Nanobody substitutions against Microbacterium RimI

A loop tryptophan with an arginine beside it is the landmark of this site on the ribosomal protein S18 acetylase RimI from Microbacterium. Nearby lie a leucine-rich helical surface and several strands. All structures and outcomes here come from computation, and none from experiment.

Target: MSPVLVRAATPDDSRCIANVHVISWRESHAGHVPDALSDLLDVELAASRWAARLRGETPPDAERLGDAWVALRANRIVGFSSAGPARDADLAGKVSELYALYVIAAHHGTGVGAALLDAALGSGAASLWVLADNPRARAFYGKHGFVPDGVTRRDDRWGGPLHEVRLRREDRPRRGQTSPCR

Starting nanobody: QVQLQESGGGLVQAGGSLRLTCALSERPDGAYILGWFRQPPGKEREFVASLNVRTGKTHYTDSVKGRFTISRDNAENTLYLQMNSLKTEDTAVYYCAAFKLPLTNSVRPTDYWGQGTQVTVSS

The predicted pose of the binder on its target:
Amino acid sequence: MSPVLVRAATPDDSRCIANVHVISWRESHAGHVPDALSDLLDVELAASRWAARLRGETPPDAERLGDAWVALRANRIVGFSSAGPARDADLAGKVSELYALYVIAAHHGTGVGAALLDAALGSGAASLWVLADNPRARAFYGKHGFVPDGVTRRDDRWGGPLHEVRLRREDRPRRGQTSPCR
Amino acid sequence: QVQLQESGGGLVQAGGSLRLTCALSERPDGAYILGWFRQPPGKEREFVASLNVRTGKTHYTDSVKGRFTISRDNAENTLYLQMNSLKTEDTAVYYCAAFKLPLTNSVRPTDYWGQGTQVTVSS
Repeated sequence: MSPVLVRAATPDDSRCIANVHVISWRESHAGHVPDALSDLLDVELAASRWAARLRGETPPDAERLGDAWVALRANRIVGFSSAGPARDADLAGKVSELYALYVIAAHHGTGVGAALLDAALGSGAASLWVLADNPRARAFYGKHGFVPDGVTRRDDRWGGPLHEVRLRREDRPRRGQTSPCR
Repeated sequence: QVQLQESGGGLVQAGGSLRLTCALSERPDGAYILGWFRQPPGKEREFVASLNVRTGKTHYTDSVKGRFTISRDNAENTLYLQMNSLKTEDTAVYYCAAFKLPLTNSVRPTDYWGQGTQVTVSS
């Protein structure tokens, strides 16, 4: 399999990011999210919002999100991630948040997710939200030091439960750190 | 931030019709899904209908399919719910809502709600 290359996202990536987002979101959440909410997934909407964000045309709401990264194989975008300051009130100003990490299914288990996570968060402390009934994602984040912190959220208004858990990771020391010169 | 205001509720006999109106404080861009929810007496708020602003695609809860129609008027910045063949079980406070597509791992949309309008269907 071709090597994975990770770089910062650009506005020209917006349509490809949106395609990965919609495809991967549906694969991860099929049968777990009410049909009415599946209509929130629209490639044209996602592409438009990603384009605006990546051009710095961010509206004055919570969509002023941090940096975004893309993963490529054979010059095709196969995944993306984004991260920035934590938005939960109890974590604001304290840690980063992984806002998104999606990899198309054909590239799961091939190092793409790890490369995107490292680009987005480095070794830093962070939080994220994940669907409680997504064992593959939870296992992946567990391998990278994320554990449930006991905070959850639930929304039953859509005809079925939306149940998410918050995961957290502590700072990780960089390998090979040496003392300053004498 | 979008603000929503419902009107058009009231008392109606079973088999009758009502049209609910939701005025939005600003034109929704294509990032929104607009919707109607209701809260029957003693029950939790539940989904009724939704409309994707960009594509016009609609979705309805099963109990209202064929009887209710969600629509919008782009020029008037208004969302409608036409309710026909009303039944006593349609009695509820009806809420207009707007939802923005999440760009995150979360499945939970950013949501905005109106104050609600009472619909009462008498037998």

Numbering is sequential along each chain, not by an antibody scheme. The starting binder's framework meets that target pair, Trp158 and Arg157, while CDR2 lies along the helical surface and CDR3 reaches the strands. Substitutions are always in the binder, and the partners they touch are the target's. Each mutant is compared with the parent, the best design so far.

1. H59Y/P102R/N105K. Binder His59 rests on Asp35 and Ala36, and Pro102 on Leu40. Asn105 hydrogen-bonds to Tyr141 and the backbones of Tyr99 and Leu101. I read this mutant as a predicted loss for binding. Lys105 loses the bond to target Leu101, and Arg102 trades a nonpolar contact for likely repulsion from Arg87. Either could hurt.

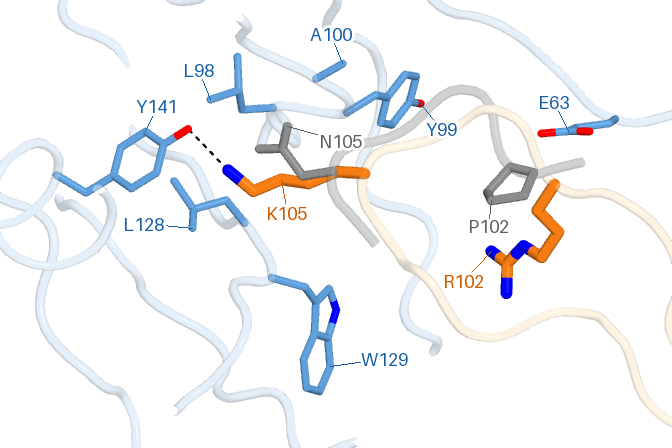
N105K and P102R near target Glu63, Tyr99, Trp129 and Tyr141, with old side chains gray, new ones orange and target residues blue. The close-ups each come from a single predicted structure, whose polar contacts are dashed; some don't hold up in repeat predictions, and the text doesn't count them.

2. K57R/L103G/N105F. Binder Lys57 pairs with Asp39, Leu103 lies against Arg49 and Trp50, and Asn105 bonds to the strand. Against the parent, the mutant ranks lower for predicted binding. Arg57 keeps the salt bridge, but Gly103 only grazes the target and Phe105 replaces hydrogen bonds with packing. The pose shifts, suggesting that CDR3 has lost its anchorage.

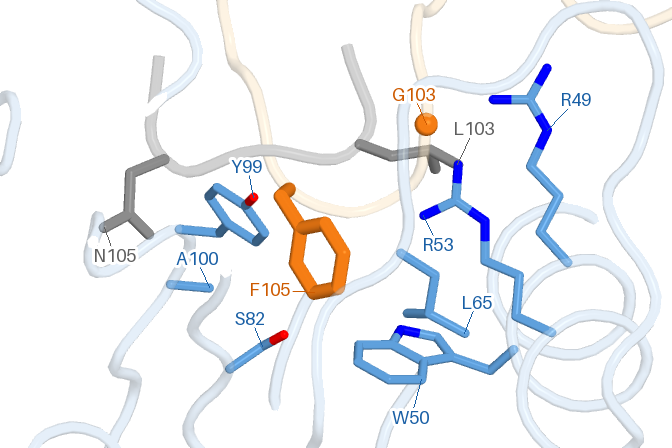
N105F and L103G near target Arg49, Trp50 and Tyr99, with the old binder laid onto the new pose.

3. T58Y/L103Q. Binder Thr58 has no lasting contact, while Leu103 touches Arg49 and Trp50. The pair leaves a weaker predicted binder. Tyr58 also makes no stable contact, which points to Gln103: its new hydrogen bond to Arg53 apparently cannot repay the lost packing on Trp50.

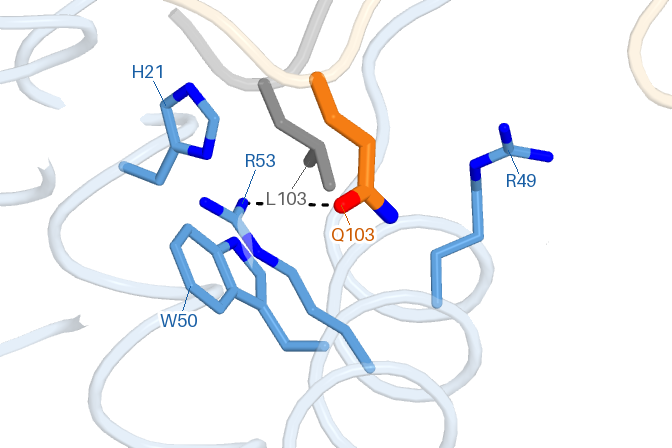
L103Q among target His21, Arg49, Trp50 and Arg53.

4. F99D/T104V. Binder Phe99 sits against Trp158, and Thr104 against Tyr99. To my eye, this is a loss for modelled binding. Val104 keeps its contact, and Asp99 gains a salt bridge to Arg157 and a hydrogen bond to Trp158. However, the pose moves and binder Asn105 and Phe47 each lose a hydrogen bond, which may outweigh the gains.

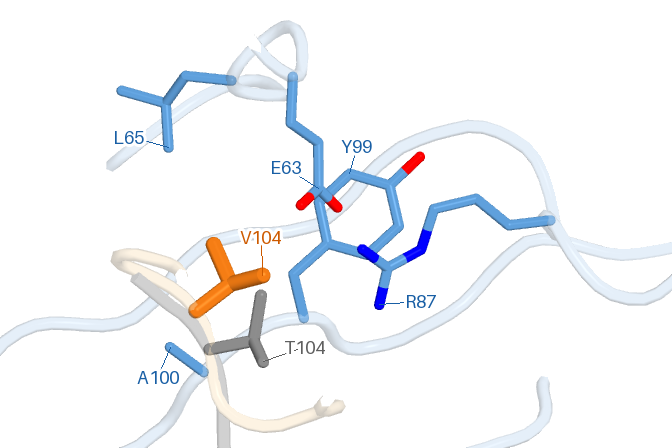
T104V near target Glu63, Arg87 and Tyr99.

5. A31S/R54Y/R108K. Binder Ala31 touches Arg49, Arg54 touches Leu45, and Arg108 lies against the like-charged Arg153. Benchmarked against the parent, this mutant ranks far higher for predicted binding and becomes the new parent. Ser31 keeps its contact, Tyr54 spreads across Glu44, Leu45 and Ser48, and Lys108 finds a salt bridge with Asp155. Broader packing and better charge pairing are both plausible causes, and this mutant cannot separate them.

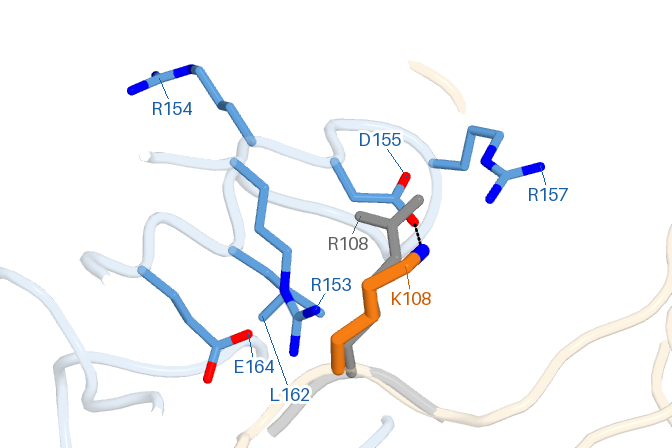
R108K near target Arg153, Asp155 and Arg157.

6. Y54R/L103D/T110V. Binder Tyr54 covers the Leu45 patch, Leu103 now nestles among His21, Ala46, Arg49, Trp50 and Leu65, and Thr110 has no persistent partner. The substitutions leave the binder weaker in the model. Arg54 pairs with Asp42, Asp103 pairs with Arg49 and Arg53, and Val110 brushes Glu63. Salt bridges seem a poor exchange for the packing surrendered.

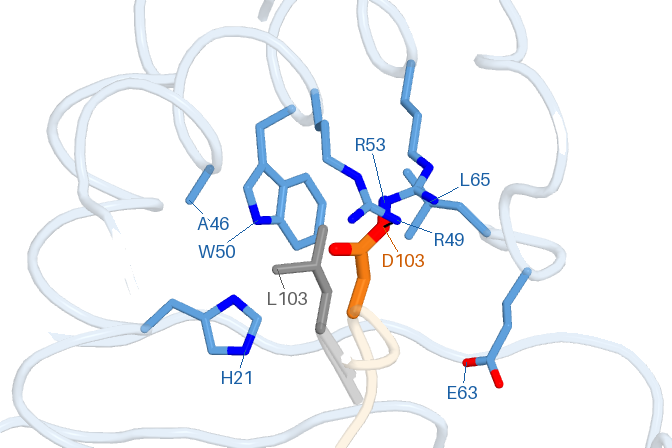
L103D among target His21, Arg49, Trp50 and Arg53.

7. N105T/D111P. Binder Asn105 holds its hydrogen-bond network, while Asp111 pairs with Arg157, touches Trp158 and sits near Asp155. As I see it, this is a large predicted loss. No reliable pose emerges, so contacts cannot explain it. Threonine may be too short for the network, and proline may constrain the loop.

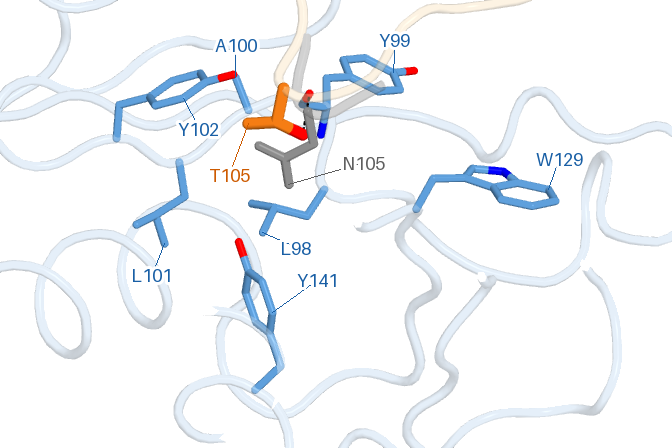
N105T with target Tyr99, Leu101 and Tyr141.

8. N105T/K108A/P109S. Besides Asn105 at the strand, this changes binder Lys108, which meets Arg153 and Asp155, and Pro109, which touches Leu37 and Trp158. The mutant ranks far below the parent for computed binding. Again the pose is uncertain. The shared N105T is a suspect, although neither mutant isolates it.

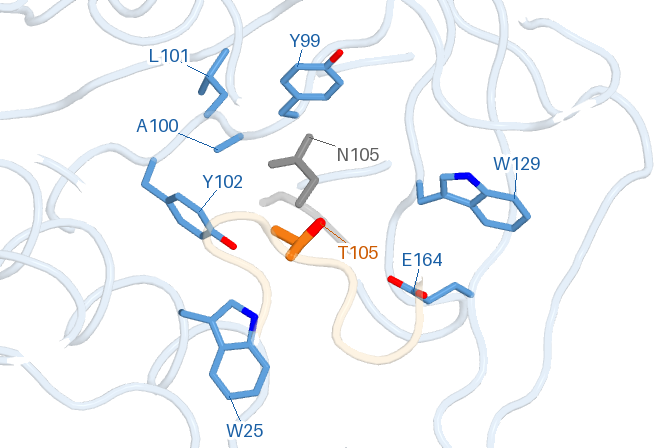
N105T with target Trp25, Tyr99 and Leu101.

9. I33G/D111A. Binder Ile33 only skims Leu40 and Leu45, while Asp111 lies between attractive Arg157 and repulsive Asp155. The pair yields a stronger predicted binder and is carried forward as the parent. Gly33 hardly touches the target, and Ala111 keeps the Trp158 contact without the charge. Binder Phe47 and Asn52 regain hydrogen bonds to the backbones of Arg157 and Asp39. Smaller side chains may let the binder settle better, though Tyr54 loses some packing.

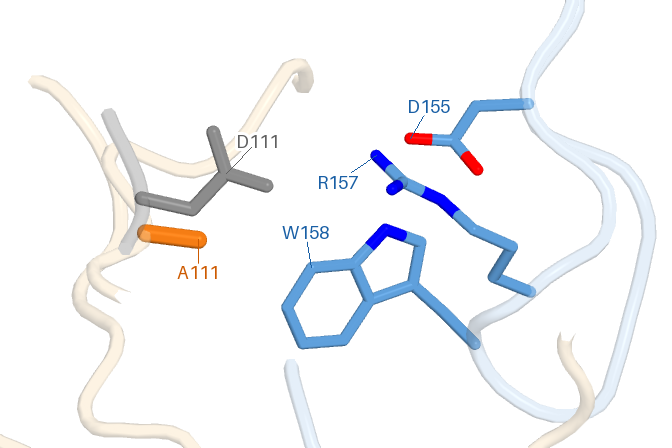
D111A beside target Asp155, Arg157 and Trp158.

10. S50R/P102H. Binder Ser50 just reaches Ala36, and Pro102 lightly brushes His21, Arg49 and Glu63. I take this as a large loss for predicted binding. Arg50 bonds to Ala36's backbone and pairs with Asp39, but binder His59 loses its own bond to Asp39, while His102 adds little. Crowding in CDR2 or an altered CDR3 shape may contribute, but the contacts hardly explain so large a drop.

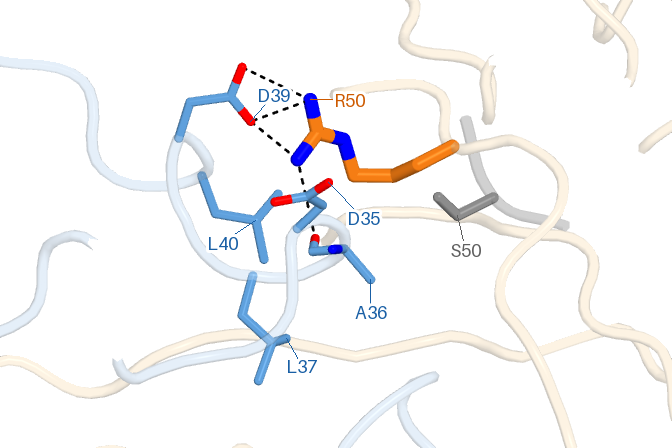
S50R beside target Ala36, Asp39 and Leu40.

11. G33L/F99M/T104V. Binder Gly33 grazes Leu40, and Phe99 spans Leu37, Leu40 and Trp158. Thr104 touches Tyr99 and bonds through its backbone to Tyr102. Set against the parent, the mutant ranks far lower for modelled binding. Leu33 gains packing on Leu40 and Val104 keeps both contacts, but Met99 retains only Trp158, and binder Phe47 loses its backbone bond. Lost aromatic packing and renewed bulk at 33 are plausible causes, though T104V also appeared in mutant 4.

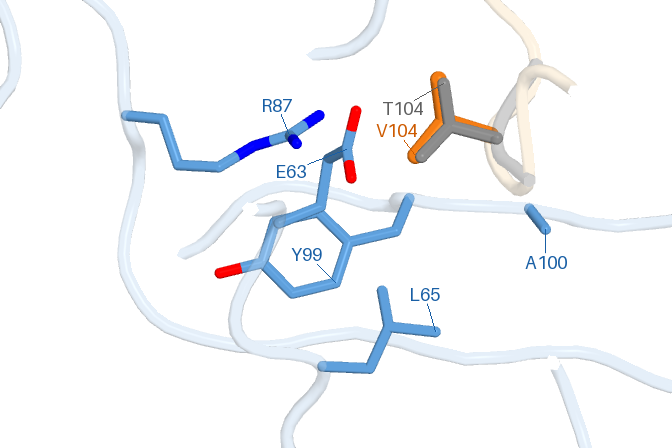
T104V with target Leu65, Arg87 and Tyr99.

12. Y54F/K100Q. Binder Tyr54 rests on Asp42 and Leu45, while Lys100 pairs with Glu63 near Arg49 and Arg53. These leave an about equally good predicted binder, and the parent stays. Phe54 keeps the same contacts, so the hydroxyl looks dispensable. Gln100 touches Arg49 and sheds both attraction and repulsion, which may cancel.

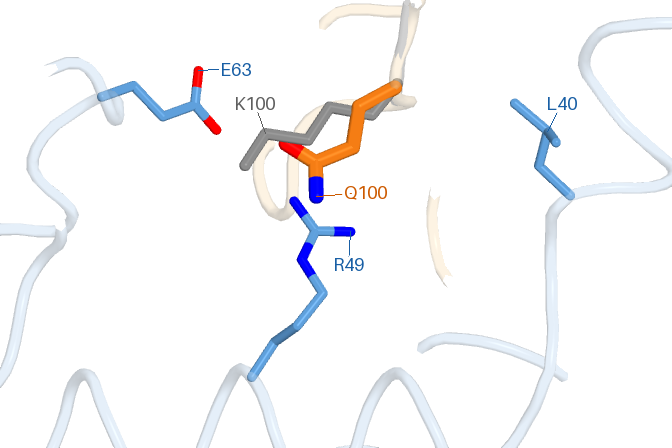
K100Q near target Leu40, Arg49 and Glu63.

13. S31A/T104S. Binder Ser31 skims Leu40, Leu45 and Arg49, while Thr104 meets Tyr99 and Tyr102. For me this is a non-event for predicted binding, and the parent stays. Both new residues preserve the contacts. Ala31's adequacy suggests that A31S contributed little to mutant 5.

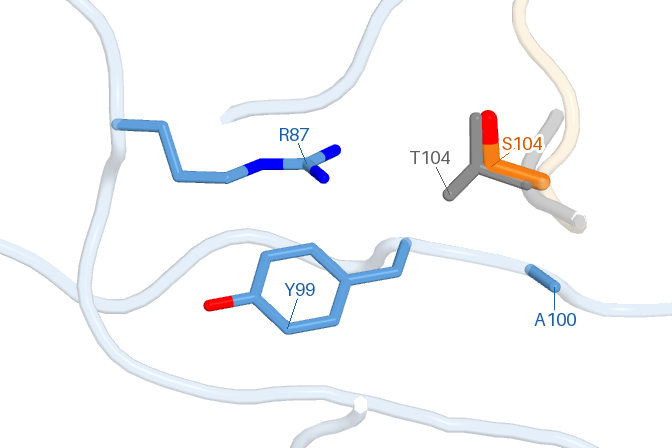
T104S near target Arg87, Tyr99 and Ala100.

14. S31M/S50K/K108M. Binder Ser31 and Ser50 make only glancing contacts, and Lys108 now simply lies against Arg153. The mutant ranks below the parent for expected binding. Met31 finds no partner, Met108 broadens its packing, and Lys50 reaches Ala36 and Leu40. Binder Lys57 and His59 lose their polar links to Asp39, again suggesting that a long residue at 50 disturbs its neighbors.

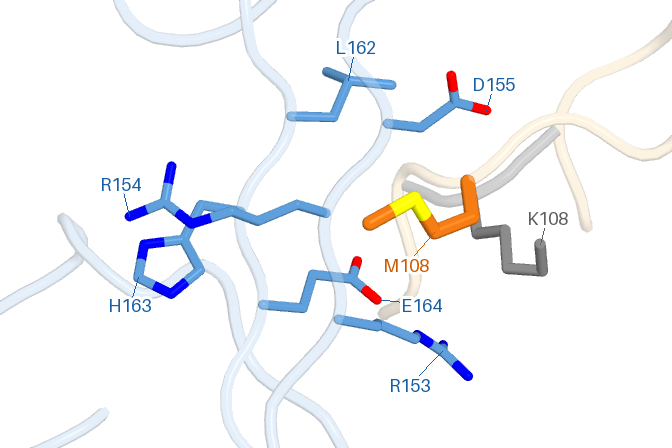
K108M near target Arg153, Arg154, Leu162 and Glu164.

15. S50M/T104Q/N105W. Binder Ser50 grazes Ala36, Thr104 meets Tyr99 and Tyr102, and Asn105 bonds to the strand and Tyr141. Together the substitutions leave a much weaker predicted binder. The pose shifts: Met50 packs on Ala36, Leu37 and Leu40, Gln104 bonds to Arg87, and Trp105 moves to His21 and Tyr102. The indole probably cannot fit where asparagine did.

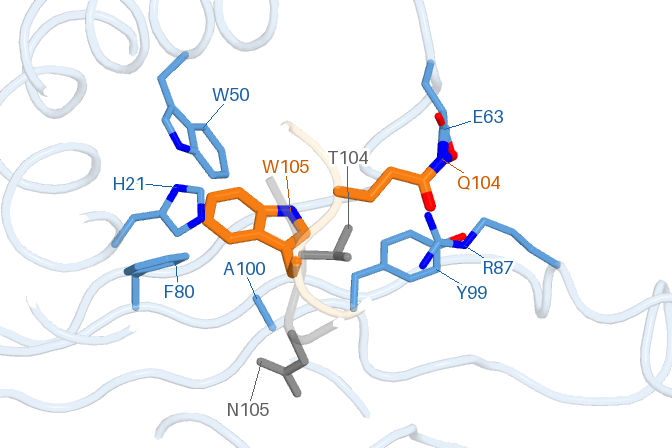
N105W and T104Q near target His21, Arg87 and Tyr99.

16. S31P/L103D/N105L. Binder Ser31 is peripheral, Leu103 packs against His21, Arg49 and Trp50, and Asn105 holds its usual bonds. My reading is a large loss for computed binding. In a shifted pose, Pro31 touches Leu45 and Arg49, Asp103 pairs with Arg49 and Arg53, and Leu105 leaves the strand for Arg53. Removing two CDR3 anchors together is the likely cost.

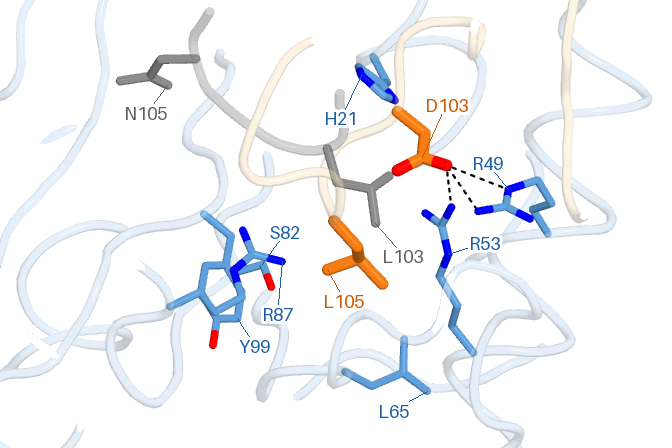
N105L and L103D near target Arg49, Arg53 and Tyr99, with the old binder laid onto the new pose.

The best design is mutant 9, carrying A31S/I33G/R54Y/R108K/D111A. Its modelled interface is confident, and its predicted binding is far better than the start's.

Final nanobody: QVQLQESGGGLVQAGGSLRLTCALSERPDGSYGLGWFRQPPGKEREFVASLNVYTGKTHYTDSVKGRFTISRDNAENTLYLQMNSLKTEDTAVYYCAAFKLPLTNSVKPTAYWGQGTQVTVSS

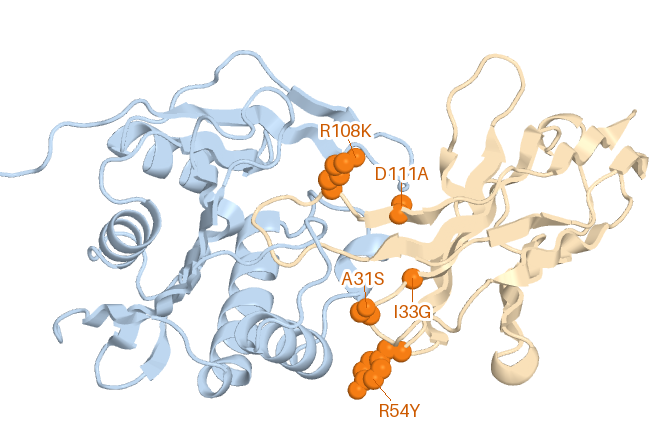
The final complex, with the target pale blue, the binder pale orange and side chains that differ from the start as orange spheres.

The predictions favor a CDR3 with Asn105 bonded to the target's strand and Tyr141, Leu103 against Trp50, and Phe99 spanning Leu37, Leu40 and Trp158. Every mutant altering these binder positions fares worse, though always with other substitutions present. Binder Leu101, Ser106, Val107 and the framework aromatics around Trp158 also make up the interface but remain untested.

Elsewhere in the binder, the models favor an aromatic ring at 54, serine or threonine at 104, and small residues at 33 and 111, with Lys108 retained and Lys57 and His59 engaging target Asp39. They argue against long side chains at 50, and against trading nonpolar packing for salt bridges just because the target offers a charged partner.